Substitutions in a minibinder against an ABM domain-containing protein

Target, an ABM domain-containing protein from Alphaproteobacteria: MSYAVWAEVPIKSEHFEAACEAVADIVVETRGEAGCHRFEPYRAADGSPTVLIHERWNDRAAFDFHHAQDYTRAVYRKYEDWLSGPVRIRELSDLSER

Starting binder: QESFSEYLARLRRIAERVVEEVGPDNEDEYLARVRAEFEKAGVDDASSGFFDYIIFDVYDEAARRARAAQ

A model of the two together, with the target as the first chain:
């Protein structure tokens, strides 16, 4: 069974464009991880300063491996001063067979 | 009430205490202990990966200092 999440990362408005750039900069490396099935960052169409990410991994361990990577940690280090609130992770279950 | 910035600083100090107690030459024990302490401090399971930058940065710094000291 794969491990799927919806991540919501609220960002201070004045840092939002930089936050989007930071996560976009790691997309290629992230998708290159053997355990990564999906890593799709979004911004909301309504302009809310929230980075949204749909992710799917081989399992929970692959999700954890991603967070330990230097490039992921560099993003979170930048986000430490940019967050307007806590990161929220919503674990997902498929409504249909994959 | 603790701000989010103050909360992150507290987690960093917890990690620093753990690596001081365990030593920077036993990563497995450090990871097990610090994650248990973070759970006690309110870090939930699904979002725990966000705090890995603190966990690894603290350990790597301690290891670097130990090598430089000898």
């Amino acid at each position: 069974m794969s491990y799927a999440v919806w991540a919501e990362v609220p960002i201070k408005s004045e840092h939002f464009e930089a936050a989007c750039e930071a996560v976009a900069d790691i997309v290629v490396e992230t998708r290159g991880e053997a355990g990564c099935h999906r890593f799709e960052p979004y911004r909301a169409a309504d302009g809310s300063p929230t980075v949204l990410i749909h992710e799917r991994w081989n399992d929970r361990a692959a999700f954890d491996f991603h967070h330990a990577q230097d490039y992921t940690r560099a993003v979170y280090r930048k986000y430490e001063d940019w967050l307007s609130g806590p990161v929220r992770i919503r674990e997902l279950s498929d409504l249909s067979e994959r | 009430q603790e701000s989010f910035s103050e909360y992150l600083a507290r987690l960093r100090r917890i990690a620093e205490r753990v690596v001081e107690e365990v030593g920077p030459d036993n990563e497995d024990e450090y990871l097990a202990r610090v994650r248990a302490e973070f759970e006690k401090a309110g870090v939930d399971d699904a979002s725990s990966g966000f705090f890995d930058y603190i966990i690894f940065d603290v350990y790597d710094e301690a290891a670097r200092r130990a090598r430089a000291a000898q």

All structures and binding effects described here are predicted by computation, not measured in a laboratory.

1. The first candidate combines p.Arg12Asn and p.Asp57Gln. Binder Arg12, in helix 1, forms a salt bridge with target Glu80, while binder Asp57, in helix 3, pairs with target Arg73 and Arg77. Together the substitutions are predicted to yield a much looser binder than the starting design, which remains the current lead. No reliable binding arrangement emerges. Neutral amides probably cannot replace the charge pairs, though the two effects cannot be separated here.

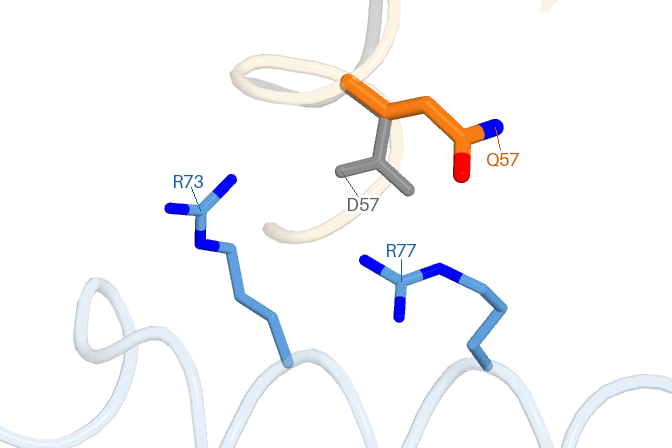
The p.Asp57Gln site overlaid on the lead's pose, with the old side chain gray, the new one orange, and target Arg73 and Arg77 blue. Each close-up shows one of several predicted models, with close polar atoms joined by dashes; the text follows the consensus of the predictions, so the two can differ.

2. Next come p.Asp45Tyr and p.Ala46Met, in a binder loop. Asp45 makes a salt bridge and a backbone hydrogen bond with target Arg60 and lies near target Glu91; Ala46 rests against target Ile89 and Glu91. With this pair, predicted binding worsens. The binder's placement becomes uncertain. Lost charge or added bulk could be responsible.

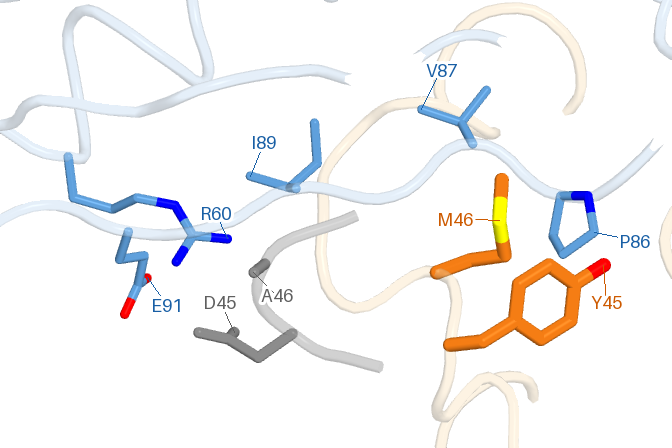
Substitutions p.Asp45Tyr and p.Ala46Met on the lead's pose, with target Arg60, Pro86, Val87, Ile89 and Glu91.

3. This candidate carries p.Gly49Gln and p.Asp60Glu in helix 3. Binder Gly49 grazes target His67 and Tyr76, and binder Asp60 forms a salt bridge with target Arg73. The variant is expected to bind much less avidly than the current lead. Its contacts cannot be assigned reliably. Glutamine may crowd a tight space, or the longer acid may meet the arginine poorly.

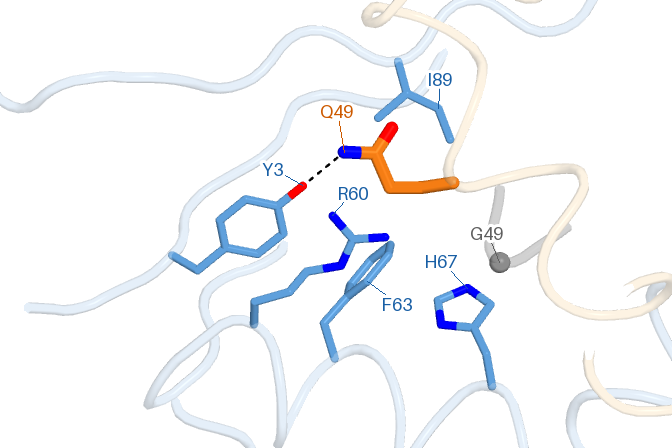
The p.Gly49Gln site among target Tyr3, Arg60, Phe63, His67 and Ile89.

4. In helix 3, p.Phe56Ala replaces a binder ring that lies against target Ala68 and Arg73. The substitution is predicted to yield a looser binder, with no dependable docking geometry. A methyl group presumably cannot cover the surface that the ring does.

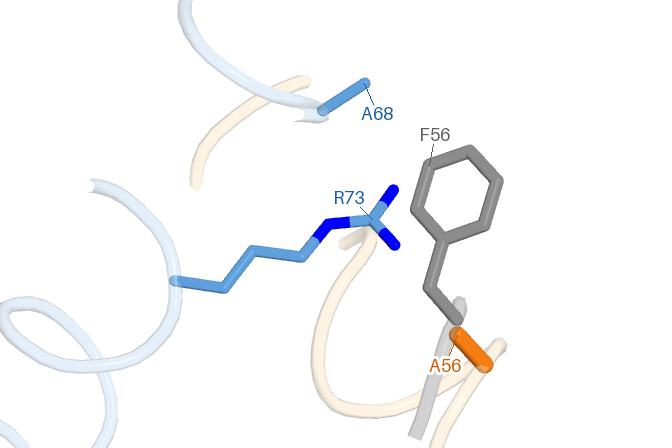
Substitution p.Phe56Ala beside target Ala68 and Arg73.

5. Substitution p.Tyr53Asp changes a helix 3 residue that contacts target Arg73, Tyr76, Arg77 and Glu80 and hydrogen-bonds to the last. Computed binding worsens sharply, and the complex is poorly defined. The likely costs are the loss of broad aromatic packing and a new negative charge near target Glu80.

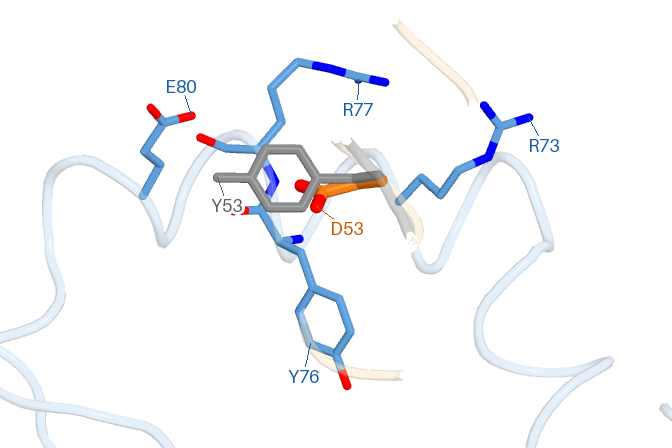
Substitution p.Tyr53Asp on the lead's pose, with target Arg73, Tyr76, Arg77 and Glu80.

6. With p.Asp45Glu, the loop acid that pairs with target Arg60 grows by one methylene. The variant is expected to bind less avidly than the current lead. Binder Glu45 only brushes the arginine, binder Ala46 leaves target Ile89, and binder Asp52 approaches the like-charged target Asp64. Since the charge is unchanged, side-chain length seems to matter in this loop arrangement.

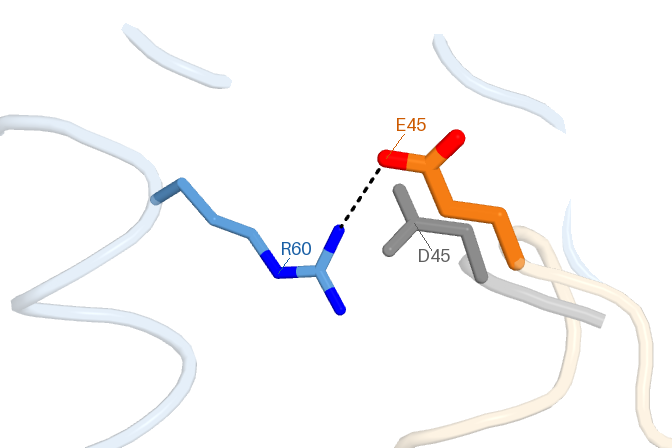
Substitution p.Asp45Glu beside target Arg60.

7. Here p.Ser47Asn accompanies p.Phe56Gly. The binder's loop Ser47 lightly touches target Val87 and Ile89, while its Phe56 covers target Ala68 and Arg73. The pair is predicted to yield a far looser binder, whose position is unresolved. Glycine removes the ring and may also destabilize helix 3, but the asparagine could contribute too.

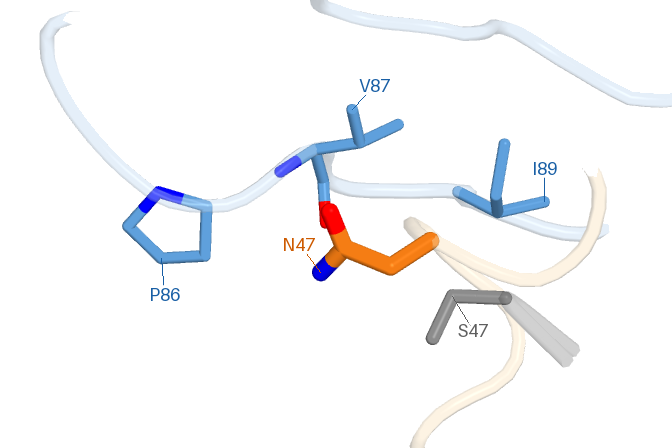
The p.Ser47Asn site on the lead's pose, with target Pro86, Val87 and Ile89.

8. This candidate joins p.Asp52Glu to p.Phe56Ala, both in helix 3. Asp52 sits against target His67, and Phe56 against target Ala68 and Arg73. Modelled binding worsens, and no trustworthy contacts emerge. The longer acid apparently fails to make up for the missing ring.

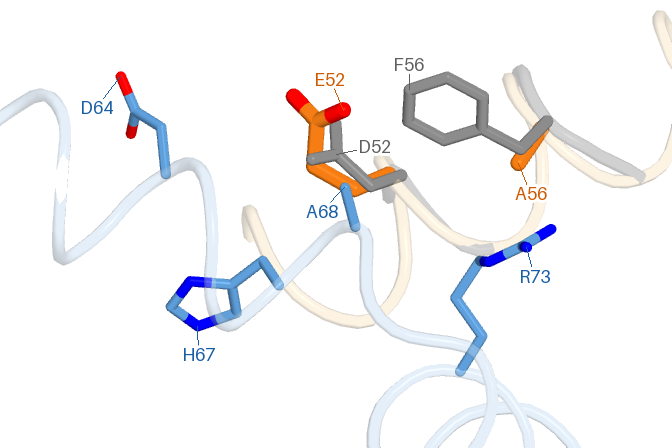
Substitutions p.Asp52Glu and p.Phe56Ala on the lead's pose, with target Asp64, His67, Ala68 and Arg73.

9. Now p.Asp52Glu stands alone, altering the binder residue beside target His67. The variant is expected to bind less avidly than the current lead, so this substitution has a cost of its own. With the placement uncertain, contacts cannot explain it, although glutamate might reach closer to the negative charge of target Asp64.

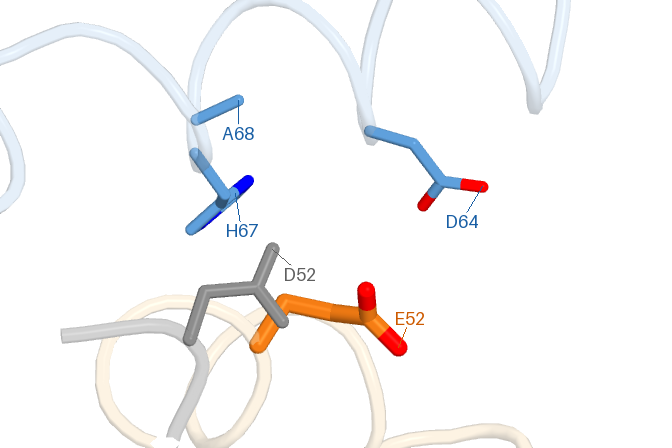
Substitution p.Asp52Glu near target Asp64, His67 and Ala68.

10. In helix 1, p.Leu8Phe replaces a leucine that leans on target Glu80. It yields a binder predicted to be about equivalent to the current lead, and is not kept. Binder Phe8 touches target Glu80 and Leu83, while binder Phe4 trades target Leu83 for Gly85 and binder Asp52 nears target Asp64. The larger residue seems mostly to redistribute packing.

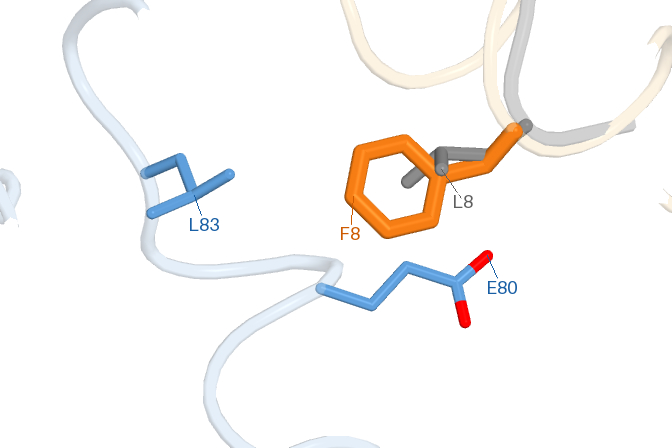
Substitution p.Leu8Phe beside target Glu80 and Leu83.

11. Substitution p.Arg12Ile changes the helix 1 arginine that forms a salt bridge with target Glu80. Predicted binding worsens, and the binder has no clear position on the target. As with the earlier asparagine, a shorter, neutral side chain probably lacks both the reach and the charge to engage that acid.

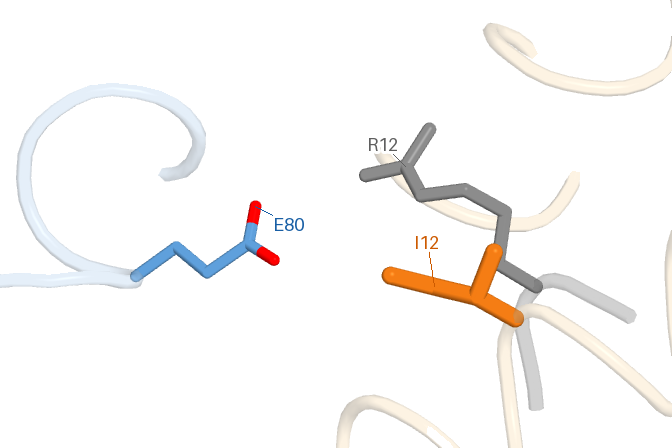
Substitution p.Arg12Ile beside target Glu80.

12. With p.Asp57Asn, an amide replaces the helix 3 acid that bridges target Arg73 and Arg77. The variant is expected to bind far less avidly than the current lead, and gives no reliable complex. Asparagine is nearly the same size as aspartate, so the comparison points to charge as the important property, consistent with the earlier candidate carrying glutamine here.

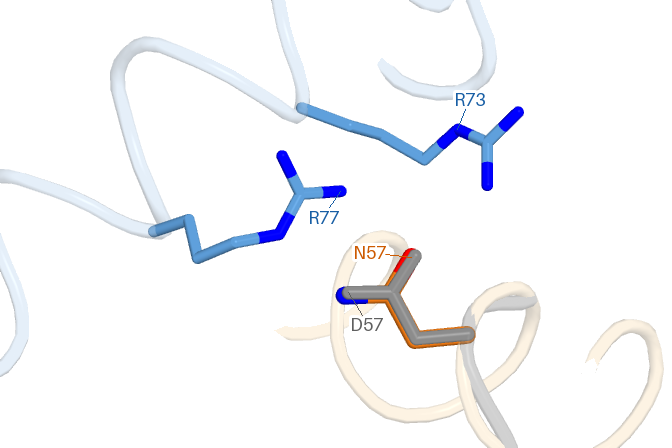
Substitution p.Asp57Asn on the lead's pose, with target Arg73 and Arg77.

13. Near the start of helix 1, p.Phe4Tyr adds a hydroxyl to a ring lying against target Leu83 and Pro86. It is predicted to yield a tighter binder, which becomes the current lead. Binder Tyr4 keeps both contacts and adds target Gly85. No new hydrogen bond appears, so fuller coverage of this target loop is the likelier explanation.

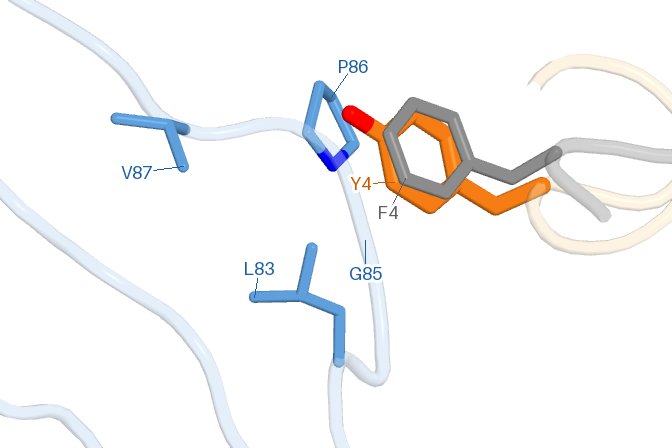
Substitution p.Phe4Tyr with target Leu83, Gly85, Pro86 and Val87.

14. Substitution p.Ser48Asn alters a loop serine that, in the current lead, only skims target Arg60. Computed binding worsens. Binder Asn48 skims the same arginine, so the local contacts offer little explanation. Elsewhere, binder Asp52 moves near target Asp64, which may add repulsion.

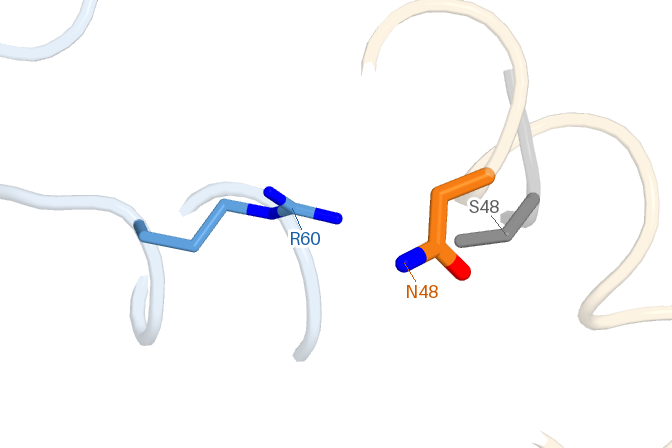
Substitution p.Ser48Asn beside target Arg60.

15. In helix 3, p.Gly49Tyr replaces the glycine in faint contact with target His67 and Tyr76. The variant is expected to bind much less avidly than the current lead, and cannot be placed with confidence. Taken with the earlier glutamine candidate, this suggests that the helix passes too close to the target for a large side chain here.

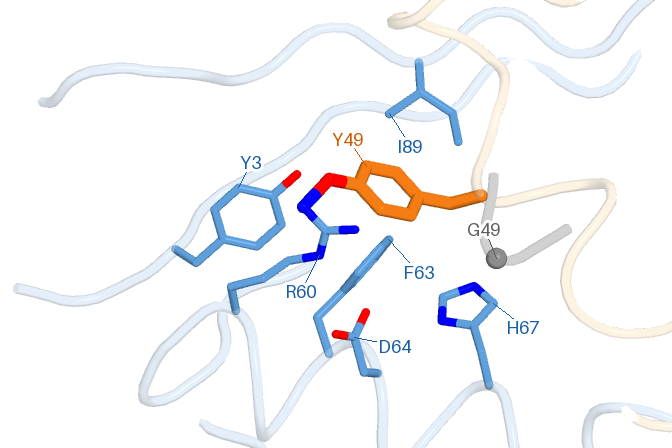
Substitution p.Gly49Tyr among target Tyr3, Arg60, Phe63, Asp64, His67 and Ile89.

16. With p.Ala46Gly, the change falls on a loop methyl group resting against target Ile89. It is predicted to yield a far looser binder. Binder Gly46 gains a backbone-to-backbone hydrogen bond with that isoleucine, but binder Asp45 loses its salt bridge and hydrogen bond to target Arg60. Lost packing and a more flexible loop may outweigh the new bond.

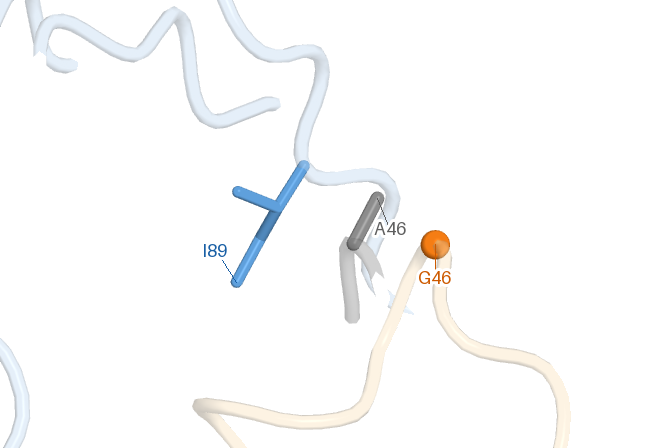
Substitution p.Ala46Gly beside target Ile89, with the old binder overlaid on the new pose.

17. Substitution p.Phe50Met changes a helix 3 ring nestled among target Tyr76, Leu83 and Val87. Predicted binding improves, and this candidate, which retains Tyr4, becomes the current lead. Binder Met50 touches target Tyr76 and Val87, while binder Ala46 regains contact with target Glu91 and binder Asp45 again lies near that acid. The contacts do not clearly explain the gain; flexible methionine may settle more easily into this hydrophobic patch.

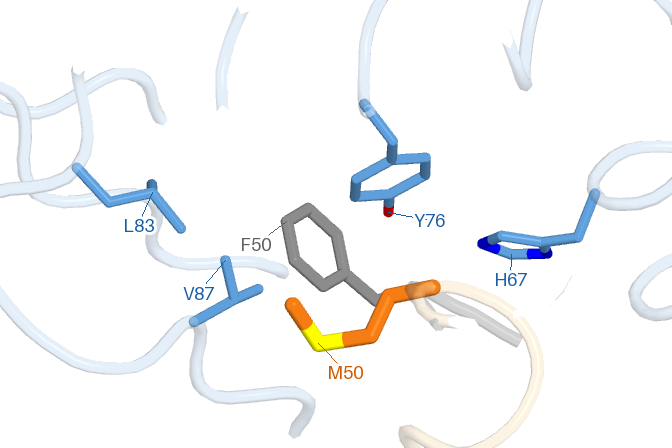
Substitution p.Phe50Met with target His67, Tyr76, Leu83 and Val87.

18. In helix 3, p.Asp52Pro replaces an aspartate that now makes only glancing contact with target Asp64, His67, Ala68 and Arg73. The variant is expected to bind far less avidly than the current lead. The proline has no persistent partner, and the binder shifts: its Met50 reaches target Leu83 and its Asp60 pairs with target Arg73, but its Asp45 leaves target Arg60 and Glu91. Proline, with its constrained backbone and no amide hydrogen, plausibly distorts the helix.

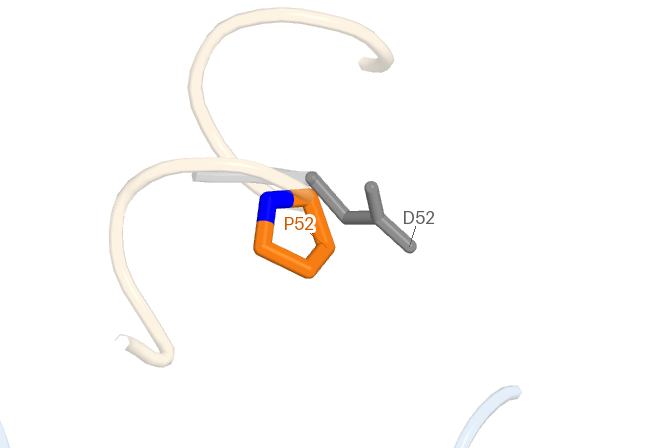
Substitution p.Asp52Pro, with the old binder overlaid on the new pose and no target residue near enough to draw.

19. This candidate combines p.Ala9Lys and p.Tyr53Phe. Binder Ala9, in helix 1, has no persistent target contact; binder Tyr53 lies against target Arg73, Tyr76, Arg77 and Glu80, hydrogen-bonding to the last. The pair is predicted to yield a tighter binder, and both are kept. Lys9 forms salt bridges with target Glu80 and Asp81, while Phe53 retains the ring's contacts except Glu80. The binder shifts, so that its Ser5 hydrogen-bonds to target Lys12 and touches target Asp81, its Met50 reaches target Tyr79, and its Asp45 leaves target Arg60 and Glu91. The new charge pairs may more than repay the lost bonds, but neither substitution can be credited alone.

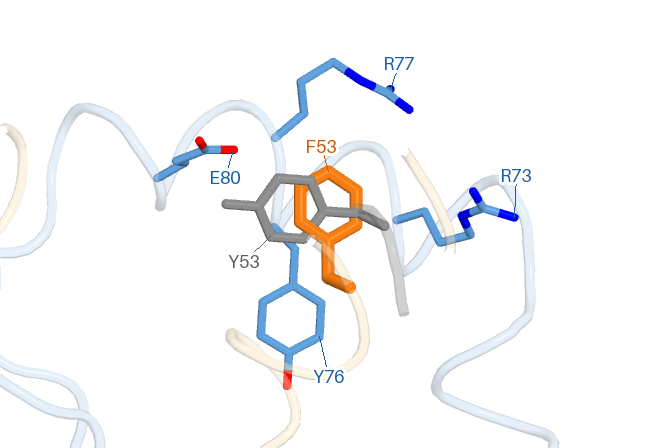
The p.Tyr53Phe site with target Arg73, Tyr76, Arg77 and Glu80.

The best design overall carries p.Phe4Tyr, p.Ala9Lys, p.Phe50Met and p.Tyr53Phe. It is predicted to bind far better than the starting design, and its interface is modelled with confidence.

Final binder: QESYSEYLKRLRRIAERVVEEVGPDNEDEYLARVRAEFEKAGVDDASSGMFDFIIFDVYDEAARRARAAQ

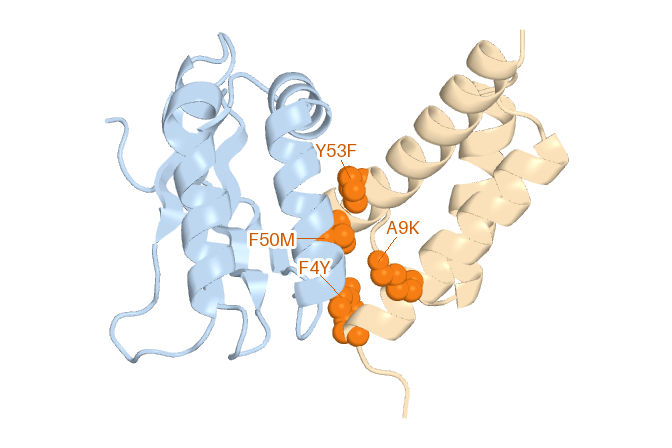
The whole final complex, with the target pale blue, the binder pale orange and the side chains that differ from the start as orange spheres.

The predictions favor a binder that matches the charges along the target helix spanning Arg73 to Asp81. Binder Asp57 pairs with target Arg73 and Arg77, supported by binder Asp60 at Arg73. Binder Arg12 and Lys9 meet target Glu80, and the lysine also reaches target Asp81. Single substitutions support the need for charge at binder positions 12 and 57; the evidence at 9 and 60 comes from paired changes.

For packing, the predictions favor an aromatic ring at binder position 53, against target Arg73, Tyr76 and Arg77, and methionine at 50, against target Tyr76, Tyr79, Glu80 and Leu83. Tyrosine at 4 covers the target loop from Leu83 to Pro86. Binder Leu8 and Ile54 flank target Glu80, and binder Ser5 adds a hydrogen bond to target Lys12.

The changes to avoid in the binder, by these predictions, are neutralizing Arg12 or Asp57, an acid at 53, bulk at 49, proline at 52, glycine at 46 and removal of the ring at 56. Even modest lengthening at 45, 48 or 52 is disfavored. All of these limits come from designs that precede the final shift in position, so they are less certain for the loop and for residues 49, 52 and 56, which lie outside the main contacts of the final complex.